Researcher: A loop tyrosine sits at the heart of this site on NrdI, a protein from an unclassified Caudoviricetes virus.

The target is: MKLLYFSLTGNSKKFAEKLDSSIVGEPIELNRDNCDDIKMDEEYVLVCGSYNTPHAIYNHVEKFFNNGNNLELCKGIIGSGNRNLNYQFLTTPKRLCSDFNLELIAGVELFGIKNEHLEVNKKLEELSNSSIIN

The starting minibinder, 80 residues long, is: NLDVDDDVNIKVMRNLVKDYPSLVRRFDRIARRYRREFRRVRRRVRDEERREDLEERIERQFYRVLDMIVEEKLILEELQ

Here is the predicted structure of the unmutated complex.
Amino acid sequence: MKLLYFSLTGNSKKFAEKLDSSIVGEPIELNRDNCDDIKMDEEYVLVCGSYNTPHAIYNHVEKFFNNGNNLELCKGIIGSGNRNLNYQFLTTPKRLCSDFNLELIAGVELFGIKNEHLEVNKKLEELSNSSIIN
Amino acid sequence: NLDVDDDVNIKVMRNLVKDYPSLVRRFDRIARRYRREFRRVRRRVRDEERREDLEERIERQFYRVLDMIVEEKLILEELQ
């Protein structure tokens, strides 16, 4: 199982780099320049930043999901957002999950805190073990 | 470890707002304020655990506030 991240400001990248690489390996960057070109050949989890303007992240992730089998291989989304947005916290990852029928595995703030990393690593390990069975 | 001049993420965020002079001015003012607070904690807080906790809190609040300036830029960009 692989880990992808879409990070406009580097916060989601910073979070992804702190996750246990023995579970998911080295994080792979998804961005506005390569979203049309990446075709996944194994299951993955996406770490996704959150900005309310669709042209920032949403539109590019949508293009990626429409490429090859990328949507089918997605095990879920981990959202990275800004709590200063209050009720709009994680709007982009939540909208992606709703529109593409995906699980929002977790929500963290920016590059995360220690407890958030621990919790996410546990969920990734569970998802990775489930993939082995199938 | 907050070093505005060497932090790649800070440079990325500043570059995203570079075409909006009022946002750049606010970004730079906020960055100077937080850099000063970070240095004060390093000089004055002797207990290592307490110092590291305060540095982490300052860093998180700093990124949270700068990230909101990026959000504002993205909104302005959409209106153009």
């Amino acid at each position: 199982m692989k880990l992808l991240y879409f990070s406009l400001t580097g916060n989601s990248k910073k979070f992804a780099e702190k996750l246990d690489s023995s579970i998911v390996g080295e994080p792979i960057e998804l961005n506005r320049d390569n979203c049309d070109d990446i075709k996944m050949d194994e299951e993955y989890v996406l770490v996704c930043g959150s900005y309310n303007t669709p042209h920032a992240i949403y539109n590019h992730v949508e293009k990626f999901f429409n490429n090859g089998n990328n949507l089918e291989l997605c095990k879920g989304i981990i959202g990275s957002g800004n709590r200063n947005l209050n009720y709009q916290f994680l709007t982009t990852p939540k909208r992606l999950c709703s529109d593409f029928n995906l699980e929002l595995i977790a929500g963290v703030e920016l590059f995360g805190i220690k407890n958030e990393h621990l919790e996410v690593n546990k969920k990734l390990e569970e998802l990775s073990n489930s993939s082995i069975i199938n | 470890n907050l070093d505005v001049d060497d932090d790649v993420n800070i440079k990325v965020m500043r570059n995203l707002v570079k075409d909006y002079p009022s946002l750049v001015r606010r970004f730079d003012r906020i960055a100077r304020r937080y850099r000063r607070e970070f240095r004060r904690v390093r000089r004055r807080v002797r207990d290592e655990e307490r110092r590291e906790d305060l540095e982490e809190r300052i860093e998180r609040q700093f990124y949270r506030v700068l990230d909101m300036i990026v959000e504002e830029k993205l909104i302005l960009e959409e209106l153009q």

How do they meet?

Modeller: Binder helix 1 lies against target Leu8 to Gly10, while helix 3 runs past that tyrosine, Tyr51, and target Asn82 and Phe111. All structures and binding effects here are predicted rather than measured.

Researcher: Each step builds on the best design so far. Is Leu16→Thr + Ile75→Glu worth making in the binder?

Modeller: Not for binding; no change is expected. In helix 1, Thr16 trades target Leu8 for Thr9, while position 75 only grazes target Thr53 either way. The starting design stays.

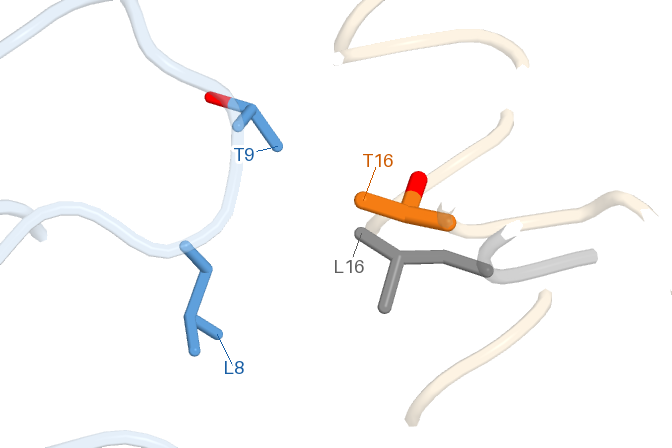
Leu16→Thr beside target Leu8 and Thr9, with the old side chain gray, the new one orange and target residues blue. The close-ups each come from a single predicted structure, whose polar contacts are dashed; the description keeps to bonds found in a majority of the models.

Researcher: True or false: Leu16→Ala + Glu71→Asn weakens binding.

Modeller: False; predicted binding is roughly equal, so neither is kept. The shorter side chains give up packing on target Leu8 and Tyr51 and a hydrogen bond to the Asn52 backbone. The pose shifts, and new contacts with target Phe111 and Lys114 may compensate.

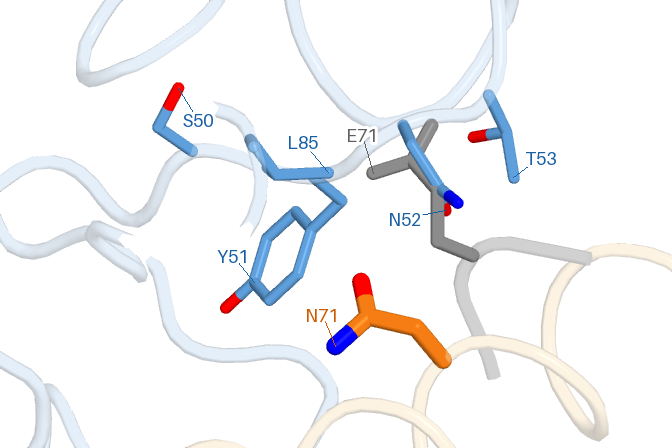
Glu71→Asn near target Tyr51, Asn52 and Leu85.

Researcher: Is Glu77→Arg expected to increase affinity?

Modeller: No; no change is expected, and Glu77 stays. Near the end of helix 3, a hydrogen bond to target His55 gives way to packing on it, and the new positive charge sits near target Arg32.

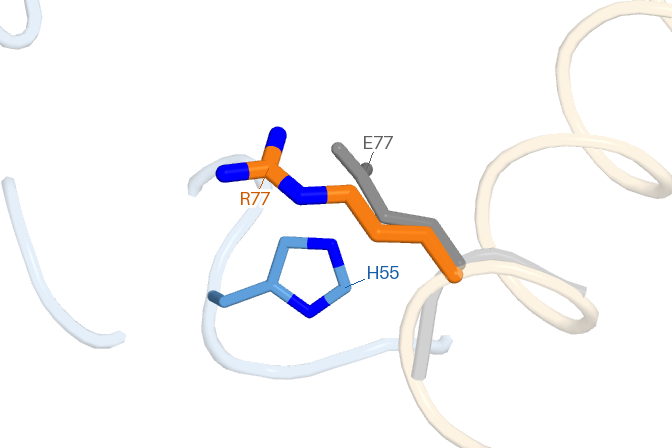
Glu77→Arg beside target His55.

Researcher: Would switching to Asn9→Gln improve our binder?

Modeller: Yes, an improvement is predicted, and it carries forward. In helix 1, Asn9 hydrogen-bonds to the backbone of target Gly10. Glutamine, one methylene longer, bonds to the target's Thr9 backbone, Asn11 and Lys14, so reach probably explains the gain. Binder Asp6 also picks up a salt bridge to that lysine.

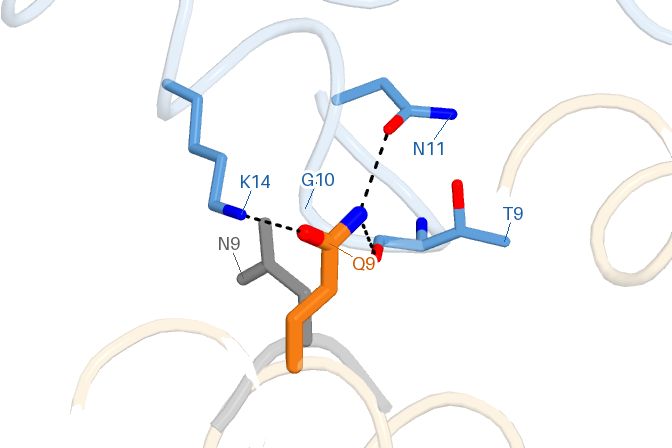
Asn9→Gln among target Thr9, Gly10, Asn11 and Lys14.

Researcher: What affinity change is expected from Gln9→Asn + Glu71→Phe?

Modeller: A predicted decrease, so both are dropped. Position 9 loses its wider hydrogen-bond network. Phe71 still rests against target Tyr51 and Leu85, but its ring cannot bond to the Asn52 backbone. Either loss could be responsible.

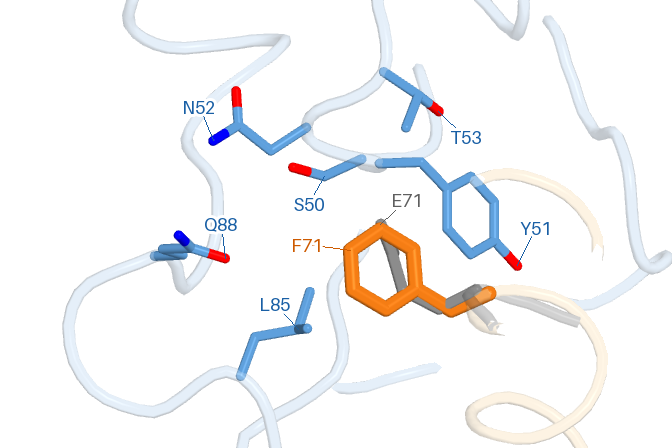
Glu71→Phe near target Tyr51, Asn52 and Leu85.

Researcher: I'm thinking about Met13→Arg. Worth it?

Modeller: Probably not; binding is predicted to fall sharply, so Met13 stays. Methionine lies against target Thr9, whereas arginine finds no lasting partner, and binder Gln9 loses its bond to the Thr9 backbone. Nonpolar packing here seems to help seat helix 1.

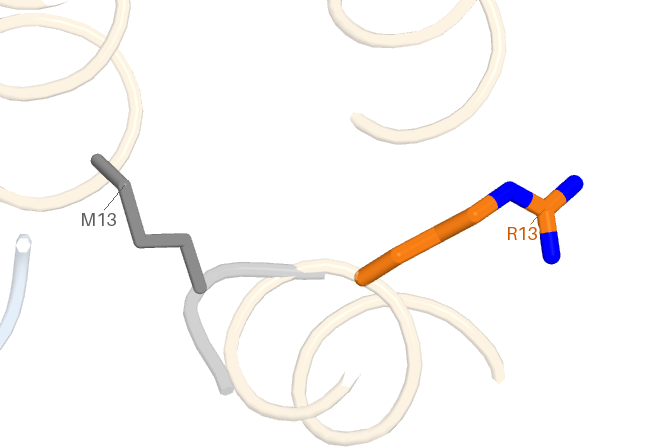
Met13→Arg, with the old binder overlaid on the new pose and no target residue close enough to draw.

Researcher: True or false: the Glu78→Ala variant binds less tightly than the best design so far.

Modeller: False; modelled binding is about equal, and the design is unchanged. Alanine largely gives up glutamate's contact with target Thr53, suggesting that this tip of helix 3 contributes little.

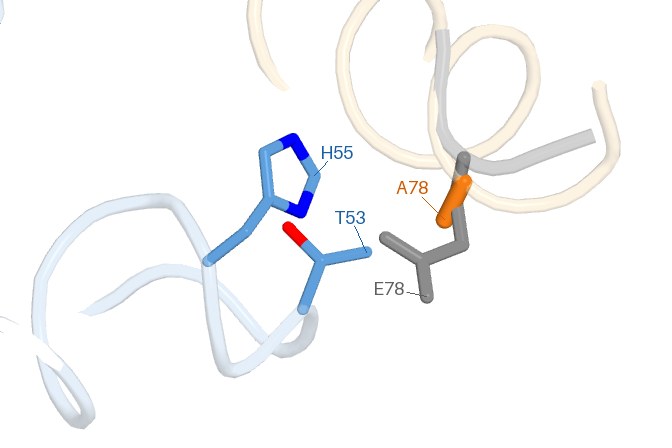
Glu78→Ala near target Thr53 and His55.

Researcher: Should Asp6→Gln + Glu59→Phe + Arg60→Leu raise affinity?

Modeller: No; a large decrease is expected, and none is kept. Gln6 loses the salt bridge to target Lys14, and Phe59 meets target Phe111 as glutamate does. Leu60 exchanges hydrogen bonds to the target's Glu109 and Gly112 backbone for nonpolar packing, while binder Tyr63 leaves Phe111. No single substitution can be blamed.

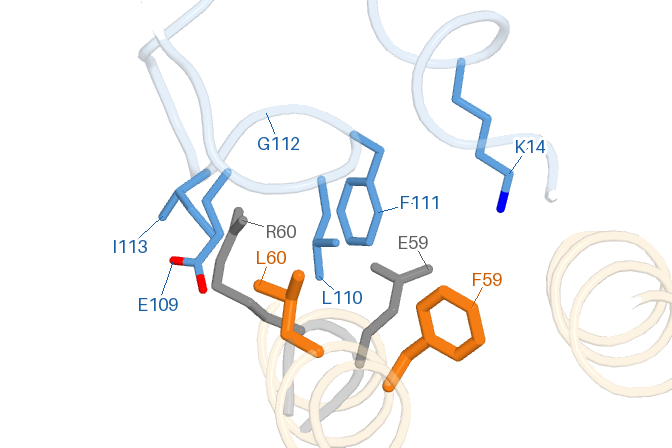
Arg60→Leu + Glu59→Phe near target Lys14 and Glu109 to Ile113.

Researcher: Would moving to Val4→Ile + Gln9→Asn + Asn15→Asp be an improvement?

Modeller: No, a large predicted setback, so all are dropped. Asn9 again lacks glutamine's bonds to target Thr9, Asn11 and Lys14. Positions 4 and 15 have no stable target contact before or after, so the contacts don't fully explain the size of the fall.

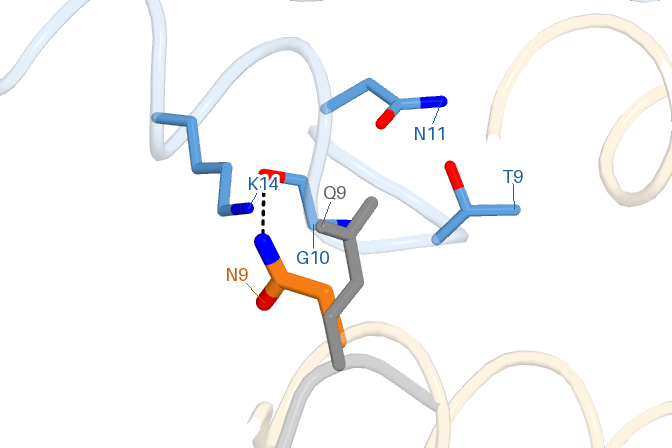
Gln9→Asn among target Thr9, Gly10, Asn11 and Lys14.

Researcher: What change in affinity should Glu59→Asp bring?

Modeller: None to speak of is predicted, and Glu59 stays. Both acids lean on target Phe111 from helix 3, so the extra length appears unimportant.

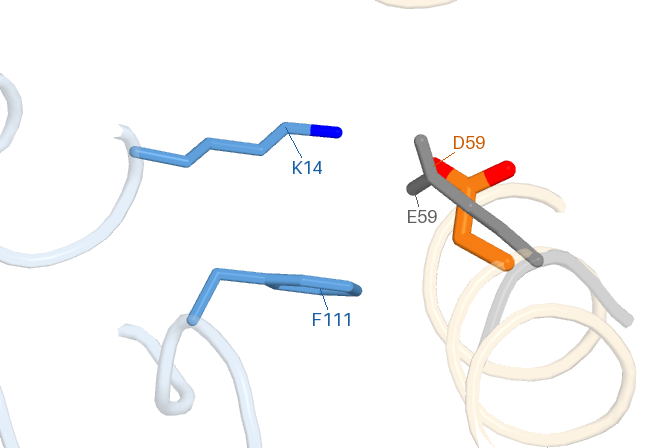
Glu59→Asp near target Lys14 and Phe111.

Researcher: Is Gln9→His + Tyr63→Arg + Glu71→Phe a worthwhile step?

Modeller: Probably not; predicted binding falls steeply, and none carries forward. His9 touches target Gly10 without glutamine's hydrogen bonds. Arg63 keeps tyrosine's contact with target Phe111 but brings positive charge near Lys14, and Phe71 loses the bond to target Asn52. All three may contribute.

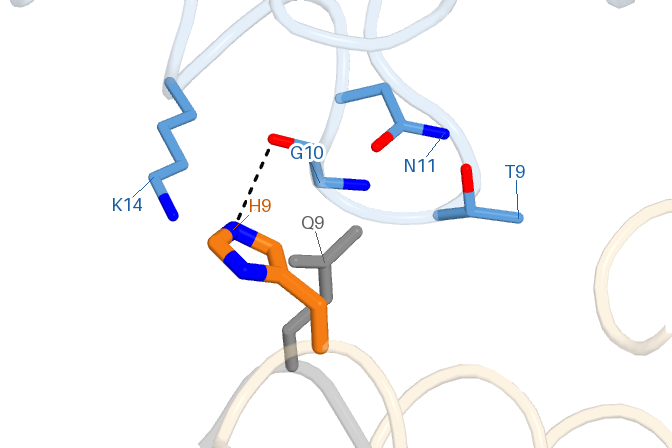
Gln9→His among target Thr9, Gly10, Asn11 and Lys14.

Researcher: True or false: Asp67→Glu + Leu74→Ile + Ile75→Val loosens binding.

Modeller: False; computed binding is about level, so the design stands. Glu67 still bonds to target Thr9 and Tyr51, exchanging Asn82 for Asn11. Ile74 still covers target Leu8, Tyr51 and Ala56, and position 75 remains peripheral. Similar chemistry apparently does similar work.

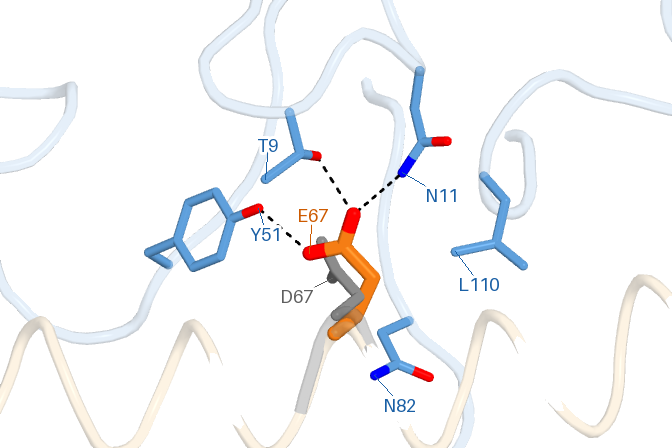
Asp67→Glu among target Thr9, Asn11, Tyr51 and Asn82.

Researcher: Is Glu78→Asp likely to strengthen binding?

Modeller: No; no change is expected, and it isn't adopted. The shorter acid keeps both the charge and the contact with target Thr53.

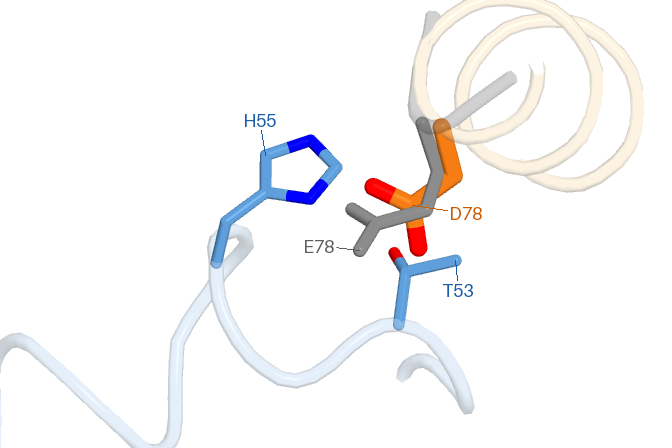
Glu78→Asp near target Thr53 and His55.

Researcher: Would Glu59→Gln + Glu71→Asn improve on the best design so far?

Modeller: Yes, a predicted improvement, and both are kept. Gln59 stays on target Phe111 without the charge. Asn71 leaves target Leu85 and nestles against Asn52, retaining Tyr51 and the backbone bond, and binder Ile75 also reaches Asn52. That fit may help, but Asn71 brings no gain alongside Ala16 in the earlier, shifted pose, so neither substitution earns sole credit.

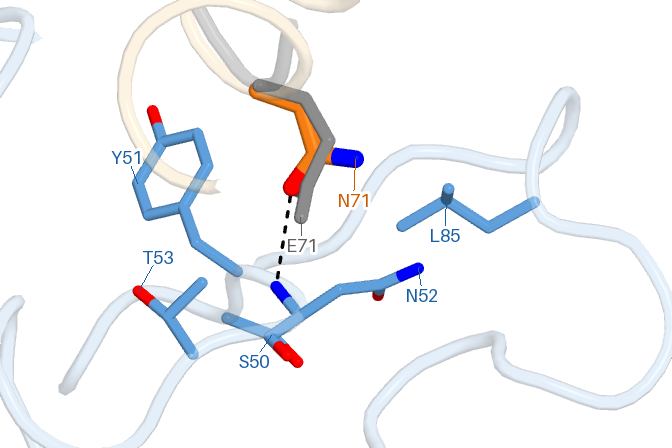
Glu71→Asn beside target Tyr51, Asn52 and Leu85.

Researcher: What is the expected affinity change for Arg64→His?

Modeller: A decrease is predicted, so Arg64 stays. In the middle of helix 3, histidine keeps the contacts with target Asn82 and Asn84, but the salt bridge to Glu109 becomes a hydrogen bond. Histidine is mostly neutral, which suggests the charge matters.

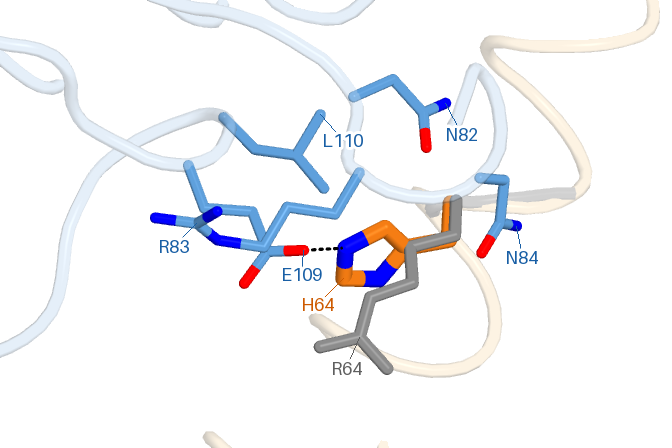
Arg64→His near target Asn82, Asn84 and Glu109.

Researcher: How about Val70→Thr? Worth it?

Modeller: Probably not; a large loss of binding is predicted, and Val70 stays. Replacing a methyl with a hydroxyl nearly removes the contact with target Thr9, and binder Gln9 loses its bonds to Thr9 and Asn11. This nonpolar spot on helix 3 may steady the loop that helix 1 grips.

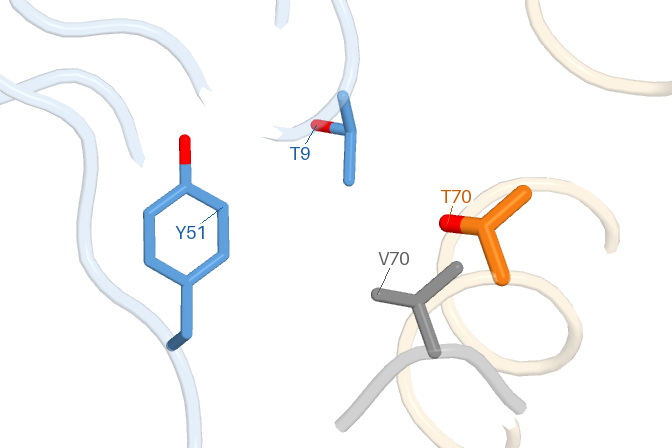
Val70→Thr beside target Thr9 and Tyr51.

Researcher: True or false: Val41→Ile + Arg60→Val + Glu78→Ala reduces affinity.

Modeller: False; tighter binding is predicted, and all three carry forward. Val60 gives up arginine's polar bonds to target Glu109 and Gly112 and sits against Phe111 and Ile113, while binder Asp53 and Glu56 engage target Lys114. Position 41, in helix 2, is off the interface, and Ala78 alone makes little difference earlier. That points toward Val60 without isolating it, and since Leu60 belongs to a much poorer variant, nonpolar character is no guarantee.

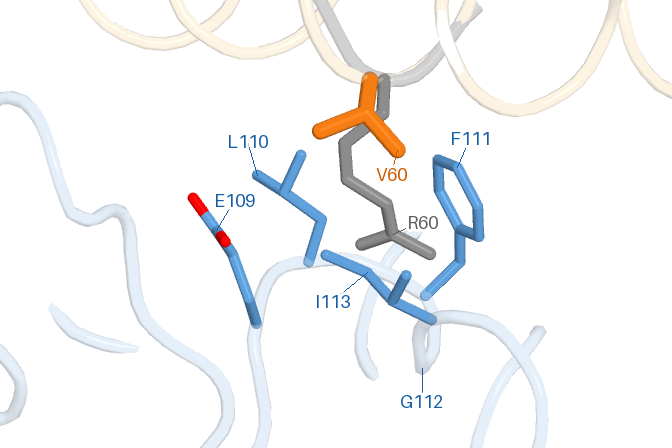
Arg60→Val beside target Glu109 to Ile113.

Researcher: Is Asp7→Glu + Ile30→Val + Asn71→Asp expected to increase affinity?

Modeller: No; no change is expected, so none is kept. Positions 7 and 30 make no lasting target contact. Asp71 holds target Tyr51 but loses the bonds to Asn52, and the contacts don't explain why that costs so little.

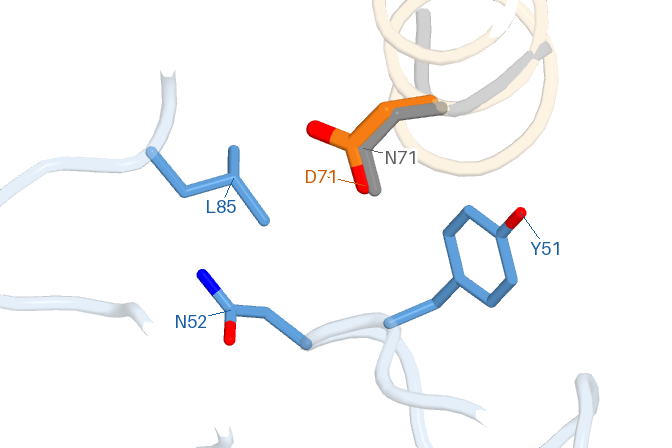
Asn71→Asp near target Tyr51, Asn52 and Leu85.

Researcher: Which design comes out best overall?

Modeller: The one carrying Asn9→Gln + Val41→Ile + Glu59→Gln + Arg60→Val + Glu71→Asn + Glu78→Ala. It is predicted to bind far better than the start, with a confidently modelled interface.

Its sequence is: NLDVDDDVQIKVMRNLVKDYPSLVRRFDRIARRYRREFRRIRRRVRDEERREDLEERIQVQFYRVLDMIVNEKLILEALQ

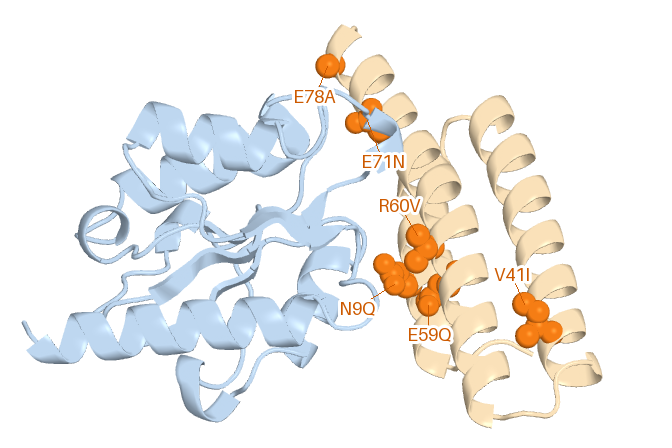
The final complex, with the target pale blue, the binder pale orange and side chains that differ from the start as orange spheres.

Researcher: So what does this target want from a binder?

Modeller: The predictions favor glutamine at binder position 9, long enough to bond with target Thr9, Asn11 and Lys14, and nonpolar Met13 and Val70 against that same threonine. They also favor binder Arg64 opposite target Glu109. Single substitutions support each of these choices.

Less certainly, they favor neutral Gln59, compact Val60 and aromatic Tyr63 around target Phe111. Around target Tyr51, the better models have an acid at 67, a small polar residue at 71 and a branched hydrophobic one at 74. Binder positions 16, 75, 77 and 78 appear tolerant. The predictions argue against asparagine or histidine at 9, charge at 13, polarity at 70 and losing the salt bridge at 64, and more tentatively against phenylalanine at 71 or a positive charge near target Lys14.